# Point mutations in a nanobody designed against a PqqD family chaperone

The target was a PqqD family peptide modification chaperone from a Pseudomonadota bacterium, possibly one domain of the full protein.

Target sequence: MEKMTVKISEDVFERLEEDNLKQAEEALAKGMFEVAENLGVLTLIKSGLMTQLNIMGYHIWNKIKESKTVPQLAEEISKDFEVPYETALEDVKVFLKDLIDSGFVIYE

Starting nanobody (VHH) sequence: EVQLVESGGGVVQPGGSLRLSCVASRITVSSSSMAWYRQTPGNQRDWLATITRRGYTFYADSVKGRFTVSRDNAKNTVYLQMNSLRPEDTALYYCRDDKNDYWGQGTLVTVSS

Residues are numbered sequentially along each chain, without an antibody numbering scheme. All structures were predicted, and every outcome came from comparing modelled interfaces, with nothing measured experimentally.

The site was largely helical. One side ran from target Leu28 to Glu37 and included a short loop at Gly31 and Met32. The other comprised target Ile77 and Phe81, the loop residues Glu82 and Val83, and a helix bearing Thr87, Glu90 and Asp91.

In the starting model, binder framework residue Tyr37 hydrogen-bonded to the backbone of target Lys30, while binder Trp47 lay across target Ala29, Lys30, Gly31 and Phe33. The remaining contacts came from CDR2, through binder Thr50, Arg54, Tyr56, Thr57 and Phe58. Each mutant was made from, and compared with, the best design at that point, termed the incumbent.

## 1. G55D

G55D ranked about level with the starting design, which remained the incumbent. Binder Gly55, in CDR2, only grazed target Glu82 and Val83, and aspartate did little more, adding a marginal approach to target Pro84. Elsewhere, binder Asp98 came close to the like-charged target Glu34. The new carboxylate appeared to be accommodated at the edge of the interface without finding a partner.

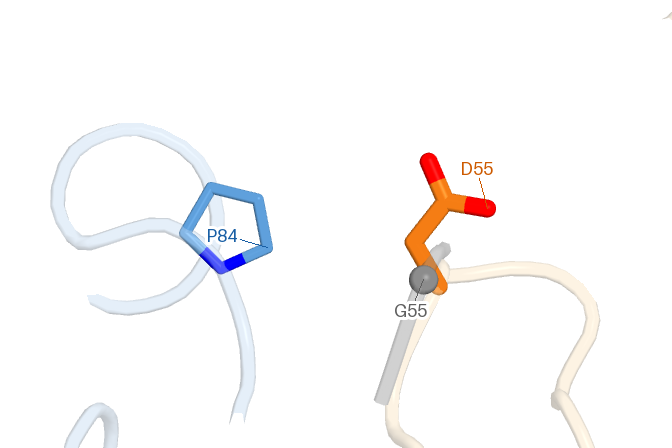
The G55D mutation near target Pro84, with the old side chain in gray, the new one in orange and target residues in blue. Only one of the repeated predictions is pictured each time, with dashes for its possible hydrogen bonds; the text follows the consensus of the predictions, so the two can differ.

## 2. T57L

The calculation favored T57L. Binder Thr57, in CDR2, had made a backbone-to-backbone hydrogen bond with target Phe81 and had also hydrogen-bonded to target Glu82. Leucine kept the backbone bond and packed against Glu82 in place of the polar contact. Although glutamate ends in a charge, its methylene groups offer a nonpolar surface, and covering them may have been worth more than an exposed hydrogen bond. This mutant became the incumbent.

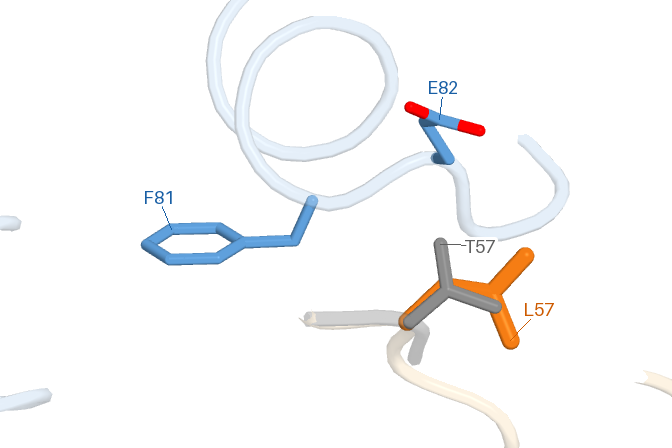
The T57L mutation beside target Phe81 and Glu82.

## 3. R54N

R54N ranked far lower than the incumbent and was discarded. Binder Arg54, in CDR2, had formed salt bridges with target Glu90 and Asp91. With asparagine, the nanobody could not be placed on the target with confidence, so no new contacts could be assigned. Asparagine is neutral and much shorter than arginine, which suggested that this acidic patch needed a positive charge on a long side chain.

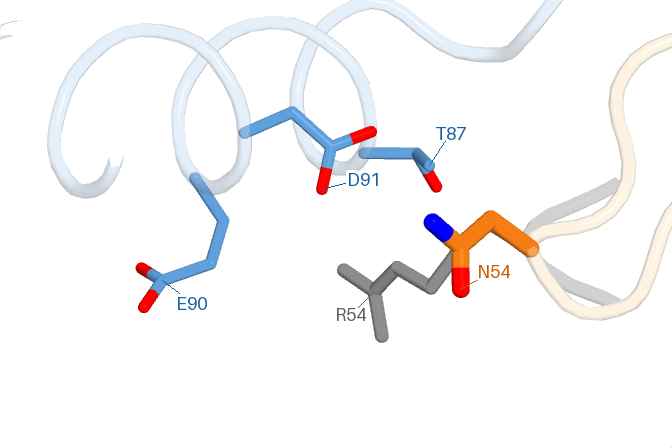
The R54N mutation with target Thr87, Glu90 and Asp91.

## 4. T50F

T50F ranked higher than the incumbent. Threonine at this CDR2 position had packed only against target Phe33, whereas phenylalanine also reached target Leu28 and Gly31. The neighboring contacts shifted as well, with binder Thr52 coming to rest on Phe33 and binder Trp47 leaving it. The larger ring probably filled a nonpolar space that threonine had left partly empty, and the absence of a side chain on Gly31 would allow a close approach. T50F/T57L was carried forward.

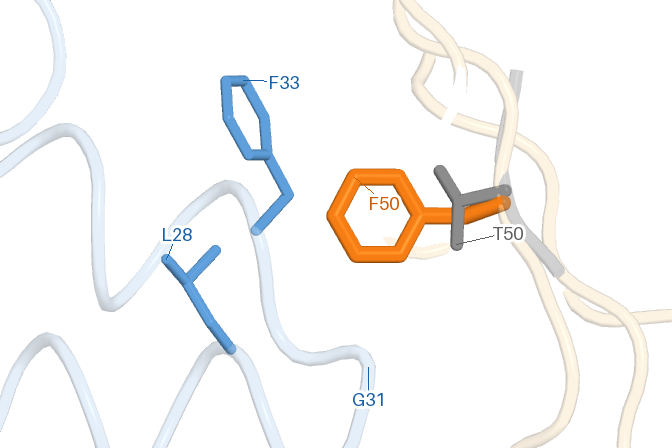
The T50F mutation among target Leu28, Gly31 and Phe33.

## 5. G55S

The calculation was indifferent to G55S, and the incumbent was retained. Like the glycine it replaced, binder Ser55 had only glancing contact with target Phe81, Glu82 and Val83. As with aspartate, a compact polar side chain seemed to fit at this CDR2 position without contributing to the interface.

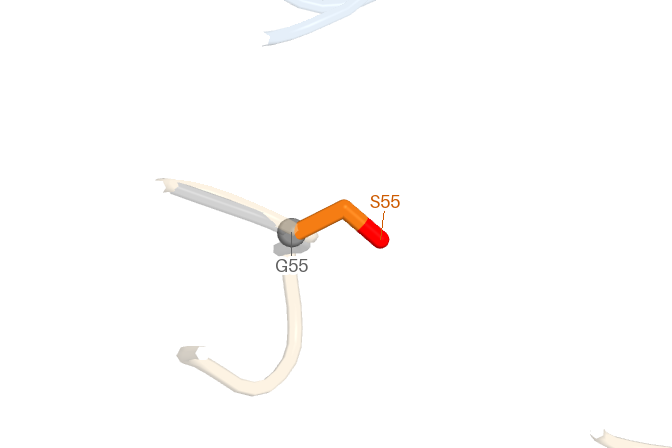
The G55S mutation, with no target residue near enough to be drawn.

## 6. L57S

L57S was disfavored by the calculation and was not kept. Binder Ser57 preserved the backbone hydrogen bond with target Phe81 but lost the packing that leucine had made against target Glu82. Binder Tyr59 now packed against and hydrogen-bonded to that glutamate, yet this did not restore the ranking. The result was consistent with position 57 needing a side chain long enough to lie along Glu82.

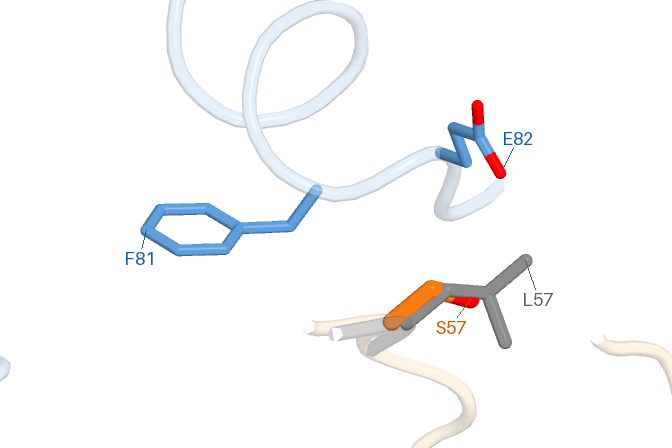
The L57S mutation next to target Phe81 and Glu82.

## 7. G55Y

G55Y ranked much lower, leaving the incumbent in place. Binder Gly55 had only skirted target Phe81, Glu82 and Val83, but with tyrosine there the prediction gave no reliable arrangement of the complex. The slight contacts of glycine did not account for so large an effect. A bulky ring may have crowded the target or disturbed the CDR2 loop between binder Arg54 and Tyr56.

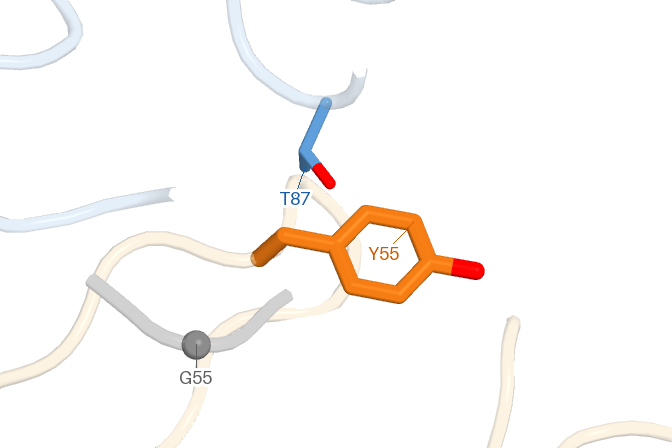
The G55Y mutation near target Thr87.

## 8. G55V

The calculation strongly disfavored G55V, and the mutation was dropped. Binder Gly55 again gave way to a residue with which no dependable model of the complex emerged. Size alone was an unlikely cause, because the similarly sized aspartate had been tolerated in the starting design. Valine branches at its β-carbon and is poorly suited to some turn conformations open to glycine, aspartate and serine, so strain in the loop was a plausible explanation.

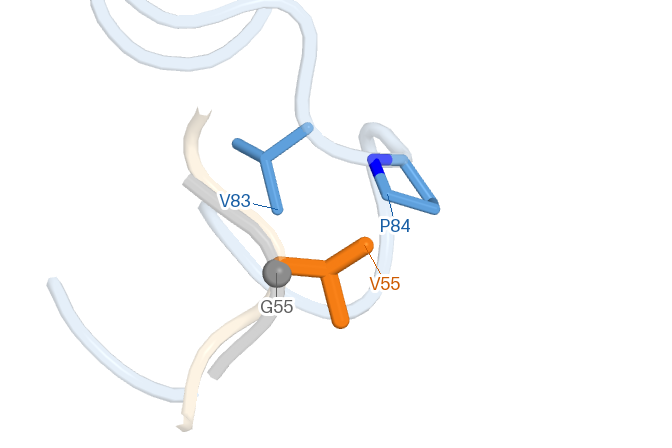
The G55V mutant laid onto the incumbent's pose, with target Val83 and Pro84.

## 9. G55W

G55W likewise ranked far below the incumbent and was set aside. Tryptophan in place of binder Gly55 left the position of the nanobody uncertain, so its contacts could not be interpreted. Taken together, the substitutions suggested that this point in CDR2, close to the target loop around Val83, accepted compact polar residues but neither aromatic bulk nor the branching of valine.

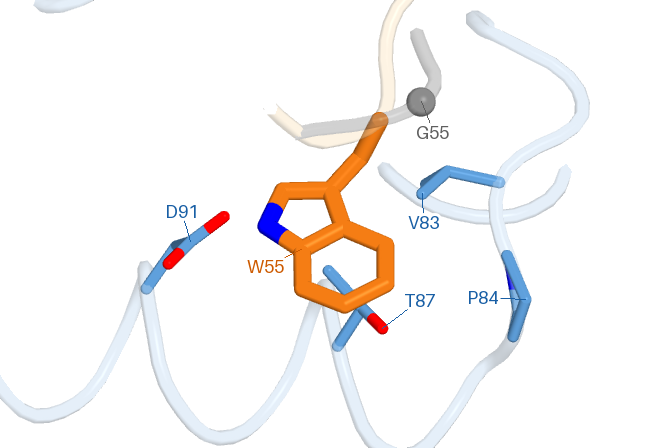
The G55W mutant superposed on the incumbent's pose, with target Val83, Pro84, Thr87 and Asp91.

## 10. Y56A

Y56A was heavily disfavored by the calculation and was not retained. In the incumbent, binder Tyr56 of CDR2 packed against target Met56, Ile77, Phe81 and Val83 and hydrogen-bonded to target Asp91. Tyrosine suits such a pocket, offering a ring to the nonpolar walls and a hydroxyl to the carboxylate. Alanine can supply neither, and its complex could not be modelled with confidence. This pointed to Tyr56 as an anchor, without separating the roles of ring and hydroxyl.

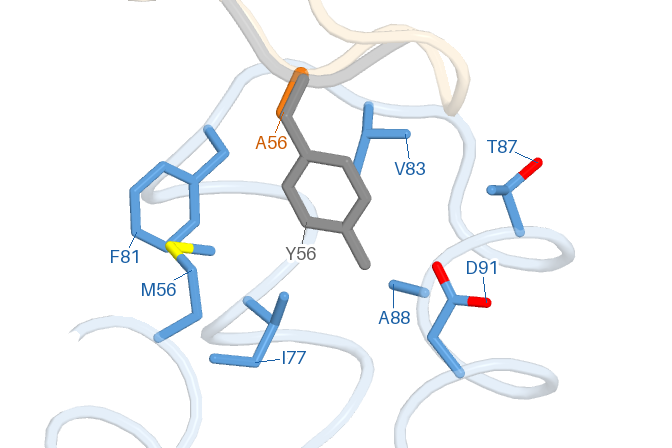
The Y56A mutant placed on the incumbent's pose, with target residues including Met56, Ile77, Phe81, Val83 and Asp91.

## 11. F58M

F58M ranked essentially the same as the incumbent, which was kept. Binder Phe58, in CDR2, had rested against target Phe33, Met56 and Phe81. Methionine held on to Phe81 and exchanged the other contacts for one with target Leu28. A flexible nonpolar chain could apparently cover this hydrophobic surface about as well as a ring.

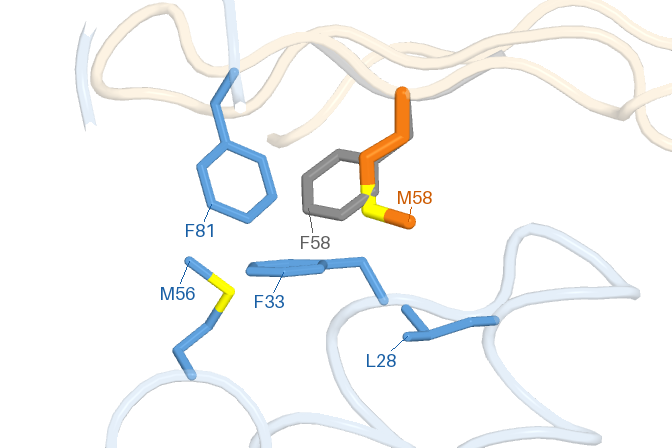
The F58M mutation with target Leu28, Phe33, Met56 and Phe81.

## 12. F58A

F58A ranked lower and was not carried forward. Binder Ala58 made no persistent contact with the target, giving up the packing of phenylalanine against target Phe33, Met56 and Phe81. Binder Phe50 also lost its contact with target Gly31. Read alongside the methionine mutant, this suggested that position 58 needed nonpolar bulk, which may also have helped to seat Phe50.

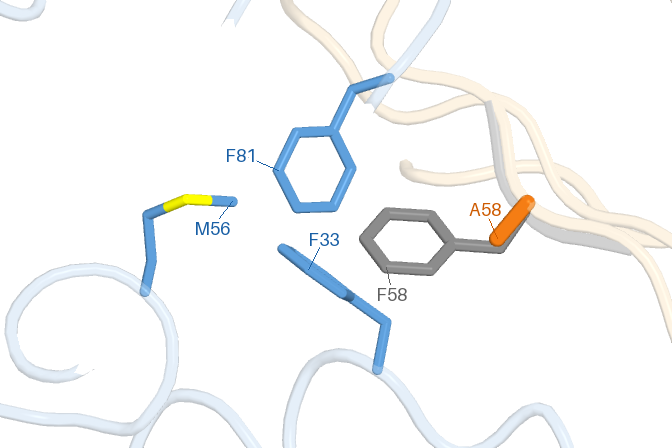
The F58A mutation facing target Phe33, Met56 and Phe81.

## 13. R96G

The calculation disfavored R96G by a wide margin, so the incumbent stood. Binder Arg96, at the base of CDR3, had only brushed target Gly31, yet the glycine mutant yielded no trustworthy placement on the target. The direct contacts did not explain this. Arginine may have supported the conformation of CDR3, or its charge may have complemented the acidic target.

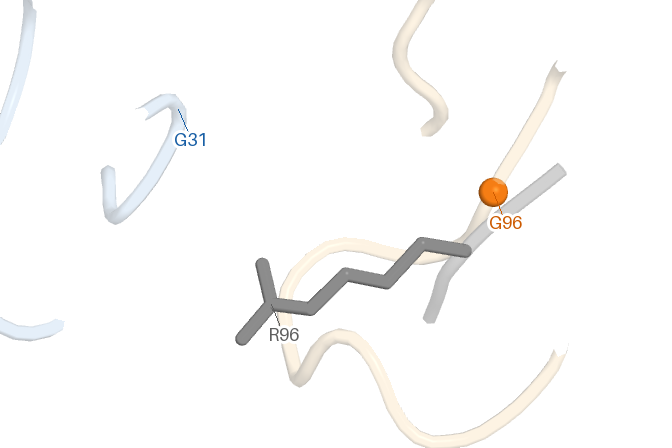
The R96G mutation near target Gly31.

## 14. Y56L

Y56L ranked far lower than the incumbent and was rejected. The packing of binder Tyr56 against target Met56, Ile77, Phe81 and Val83, and its hydrogen bond to target Asp91, gave way to a complex too uncertain to analyze. Leucine is hydrophobic, but it is shorter than tyrosine, is not flat and has no hydroxyl. Together with the alanine mutant, it implied that nonpolar character alone did not satisfy this pocket.

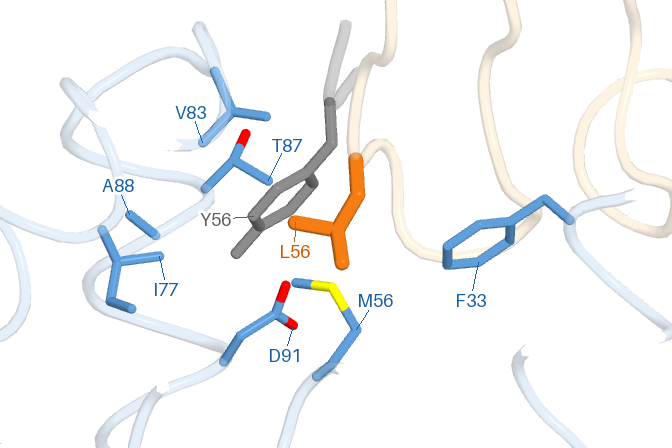
The Y56L mutation with target residues including Phe33, Met56, Ile77, Val83 and Asp91.

## 15. L57T

L57T, which restored the original residue, was disfavored by the calculation. Binder Thr57 kept the main-chain pairing with target Phe81 and made a further hydrogen bond to that residue's backbone, while binder Tyr59 hydrogen-bonded to target Glu82. The packing of leucine against Glu82 was lost, however. As with serine, added polar contacts did not seem to compensate, and Leu57 stayed in the incumbent.

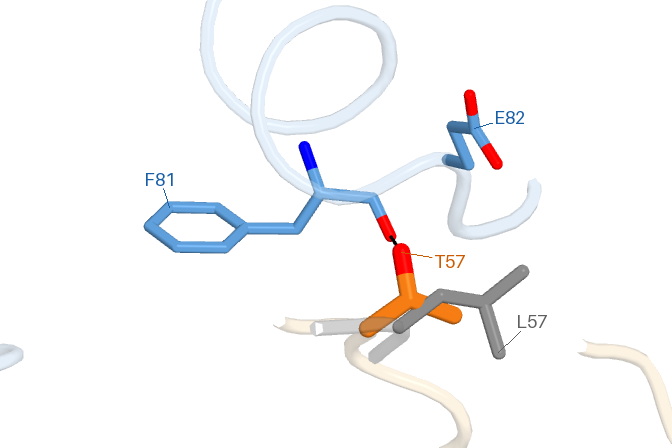
The L57T mutation alongside target Phe81 and Glu82.

## 16. L57H

L57H was neither favored nor disfavored, and leucine was retained. Binder His57 preserved both the main-chain pairing with target Phe81 and the packing against target Glu82, and it added hydrogen bonds to the backbone of these residues. Leucine and histidine both packed on Glu82, whereas the lower-ranking serine and threonine did not. Coverage of that residue therefore appeared to matter more than extra hydrogen bonding.

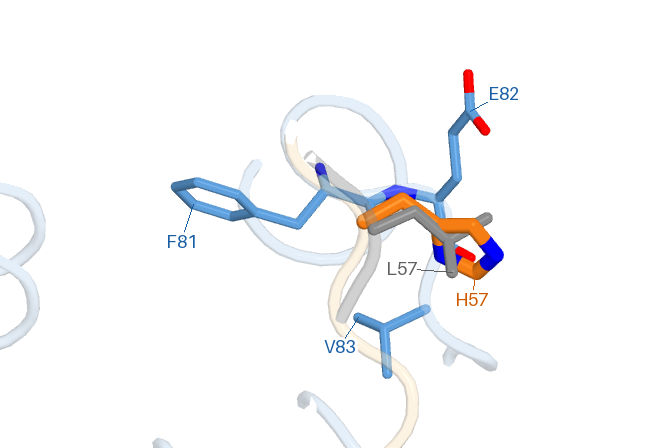
The L57H mutation with target Phe81, Glu82 and Val83.

## 17. F50Y

F50Y ranked far beneath the incumbent and was discarded. Binder Phe50 had packed against target Leu28, Gly31 and Phe33, but tyrosine maintained only the contact with Phe33. The two residues differ by just a hydroxyl group. That group probably found neither room nor a hydrogen-bonding partner in the nonpolar space, pushing the ring away from Leu28 and Gly31.

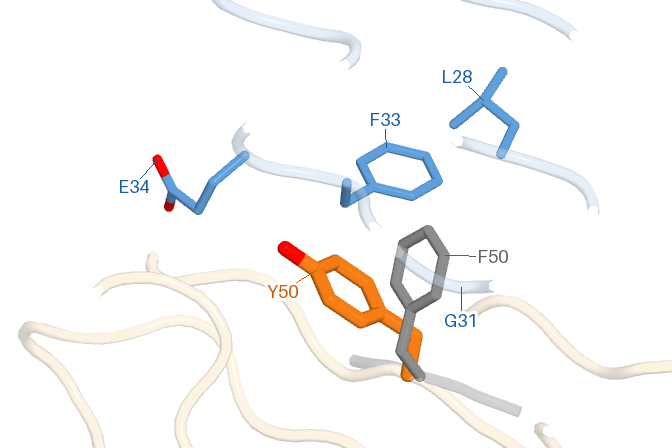
The F50Y mutation among target Leu28, Gly31, Phe33 and Glu34.

## 18. Y59K

Y59K was favored by the calculation and became the incumbent. Binder Tyr59, in CDR2, had made only marginal contact with target Glu82, whereas lysine formed a salt bridge with it. Binder Phe58 also gained packing against target Leu28. The long, positively charged side chain probably complemented Leu57, pairing with the carboxylate of the same glutamate against which leucine packed.

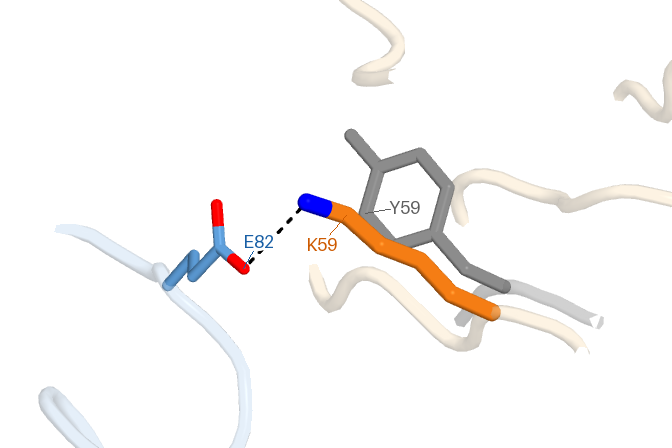
The Y59K mutation beside target Glu82.

## The final design

The best design overall was T50F/T57L/Y59K, which ranked far higher than the starting nanobody and had a confidently predicted interface.

Final sequence: EVQLVESGGGVVQPGGSLRLSCVASRITVSSSSMAWYRQTPGNQRDWLAFITRRGYLFKADSVKGRFTVSRDNAKNTVYLQMNSLRPEDTALYYCRDDKNDYWGQGTLVTVSS

Beyond the contacts already described, binder Ser33 of CDR1 packed against target Phe33, and binder Arg53 formed a salt bridge with target Glu37. Binder Asp98 of CDR3 packed against target Met32 and hydrogen-bonded to the backbone of target Phe33 and Glu34, although it lay close to the like charge of Glu34. None of these binder positions was mutated, so their contributions remained untested.

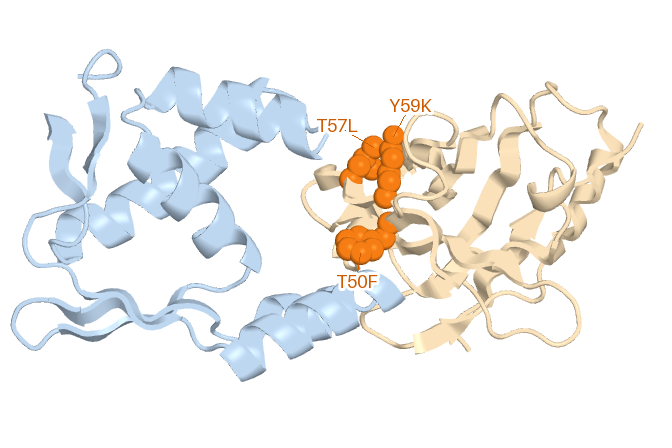
The whole final complex, with the target in pale blue, the binder in pale orange and the side chains that differ from the start as orange spheres.

## What the predictions favored against this target

CDR2 carried most of the modelled interface, with framework Tyr37 and Trp47 resting against the target around Lys30. The predictions favored tyrosine at binder position 56, reaching through a nonpolar pocket to target Asp91, and phenylalanine at position 50, against target Leu28, Gly31 and Phe33. Position 58 called for a large nonpolar residue, with phenylalanine and methionine ranking alike.

The target's acidic residues were best met by Arg54, opposite Glu90 and Asp91, and by Lys59, opposite Glu82. At binder position 57, the predictions favored leucine or histidine, each of which packed on target Glu82 while the backbone paired with target Phe81.

On the binder, the predictions argued against tyrosine at position 50, asparagine at 54, alanine or leucine at 56, serine or threonine at 57, and alanine at 58. They also warned against treating lightly contacting positions as free to change: Gly55 tolerated serine and aspartate but not valine, tyrosine or tryptophan, and replacing Arg96 with glycine was strongly disfavored.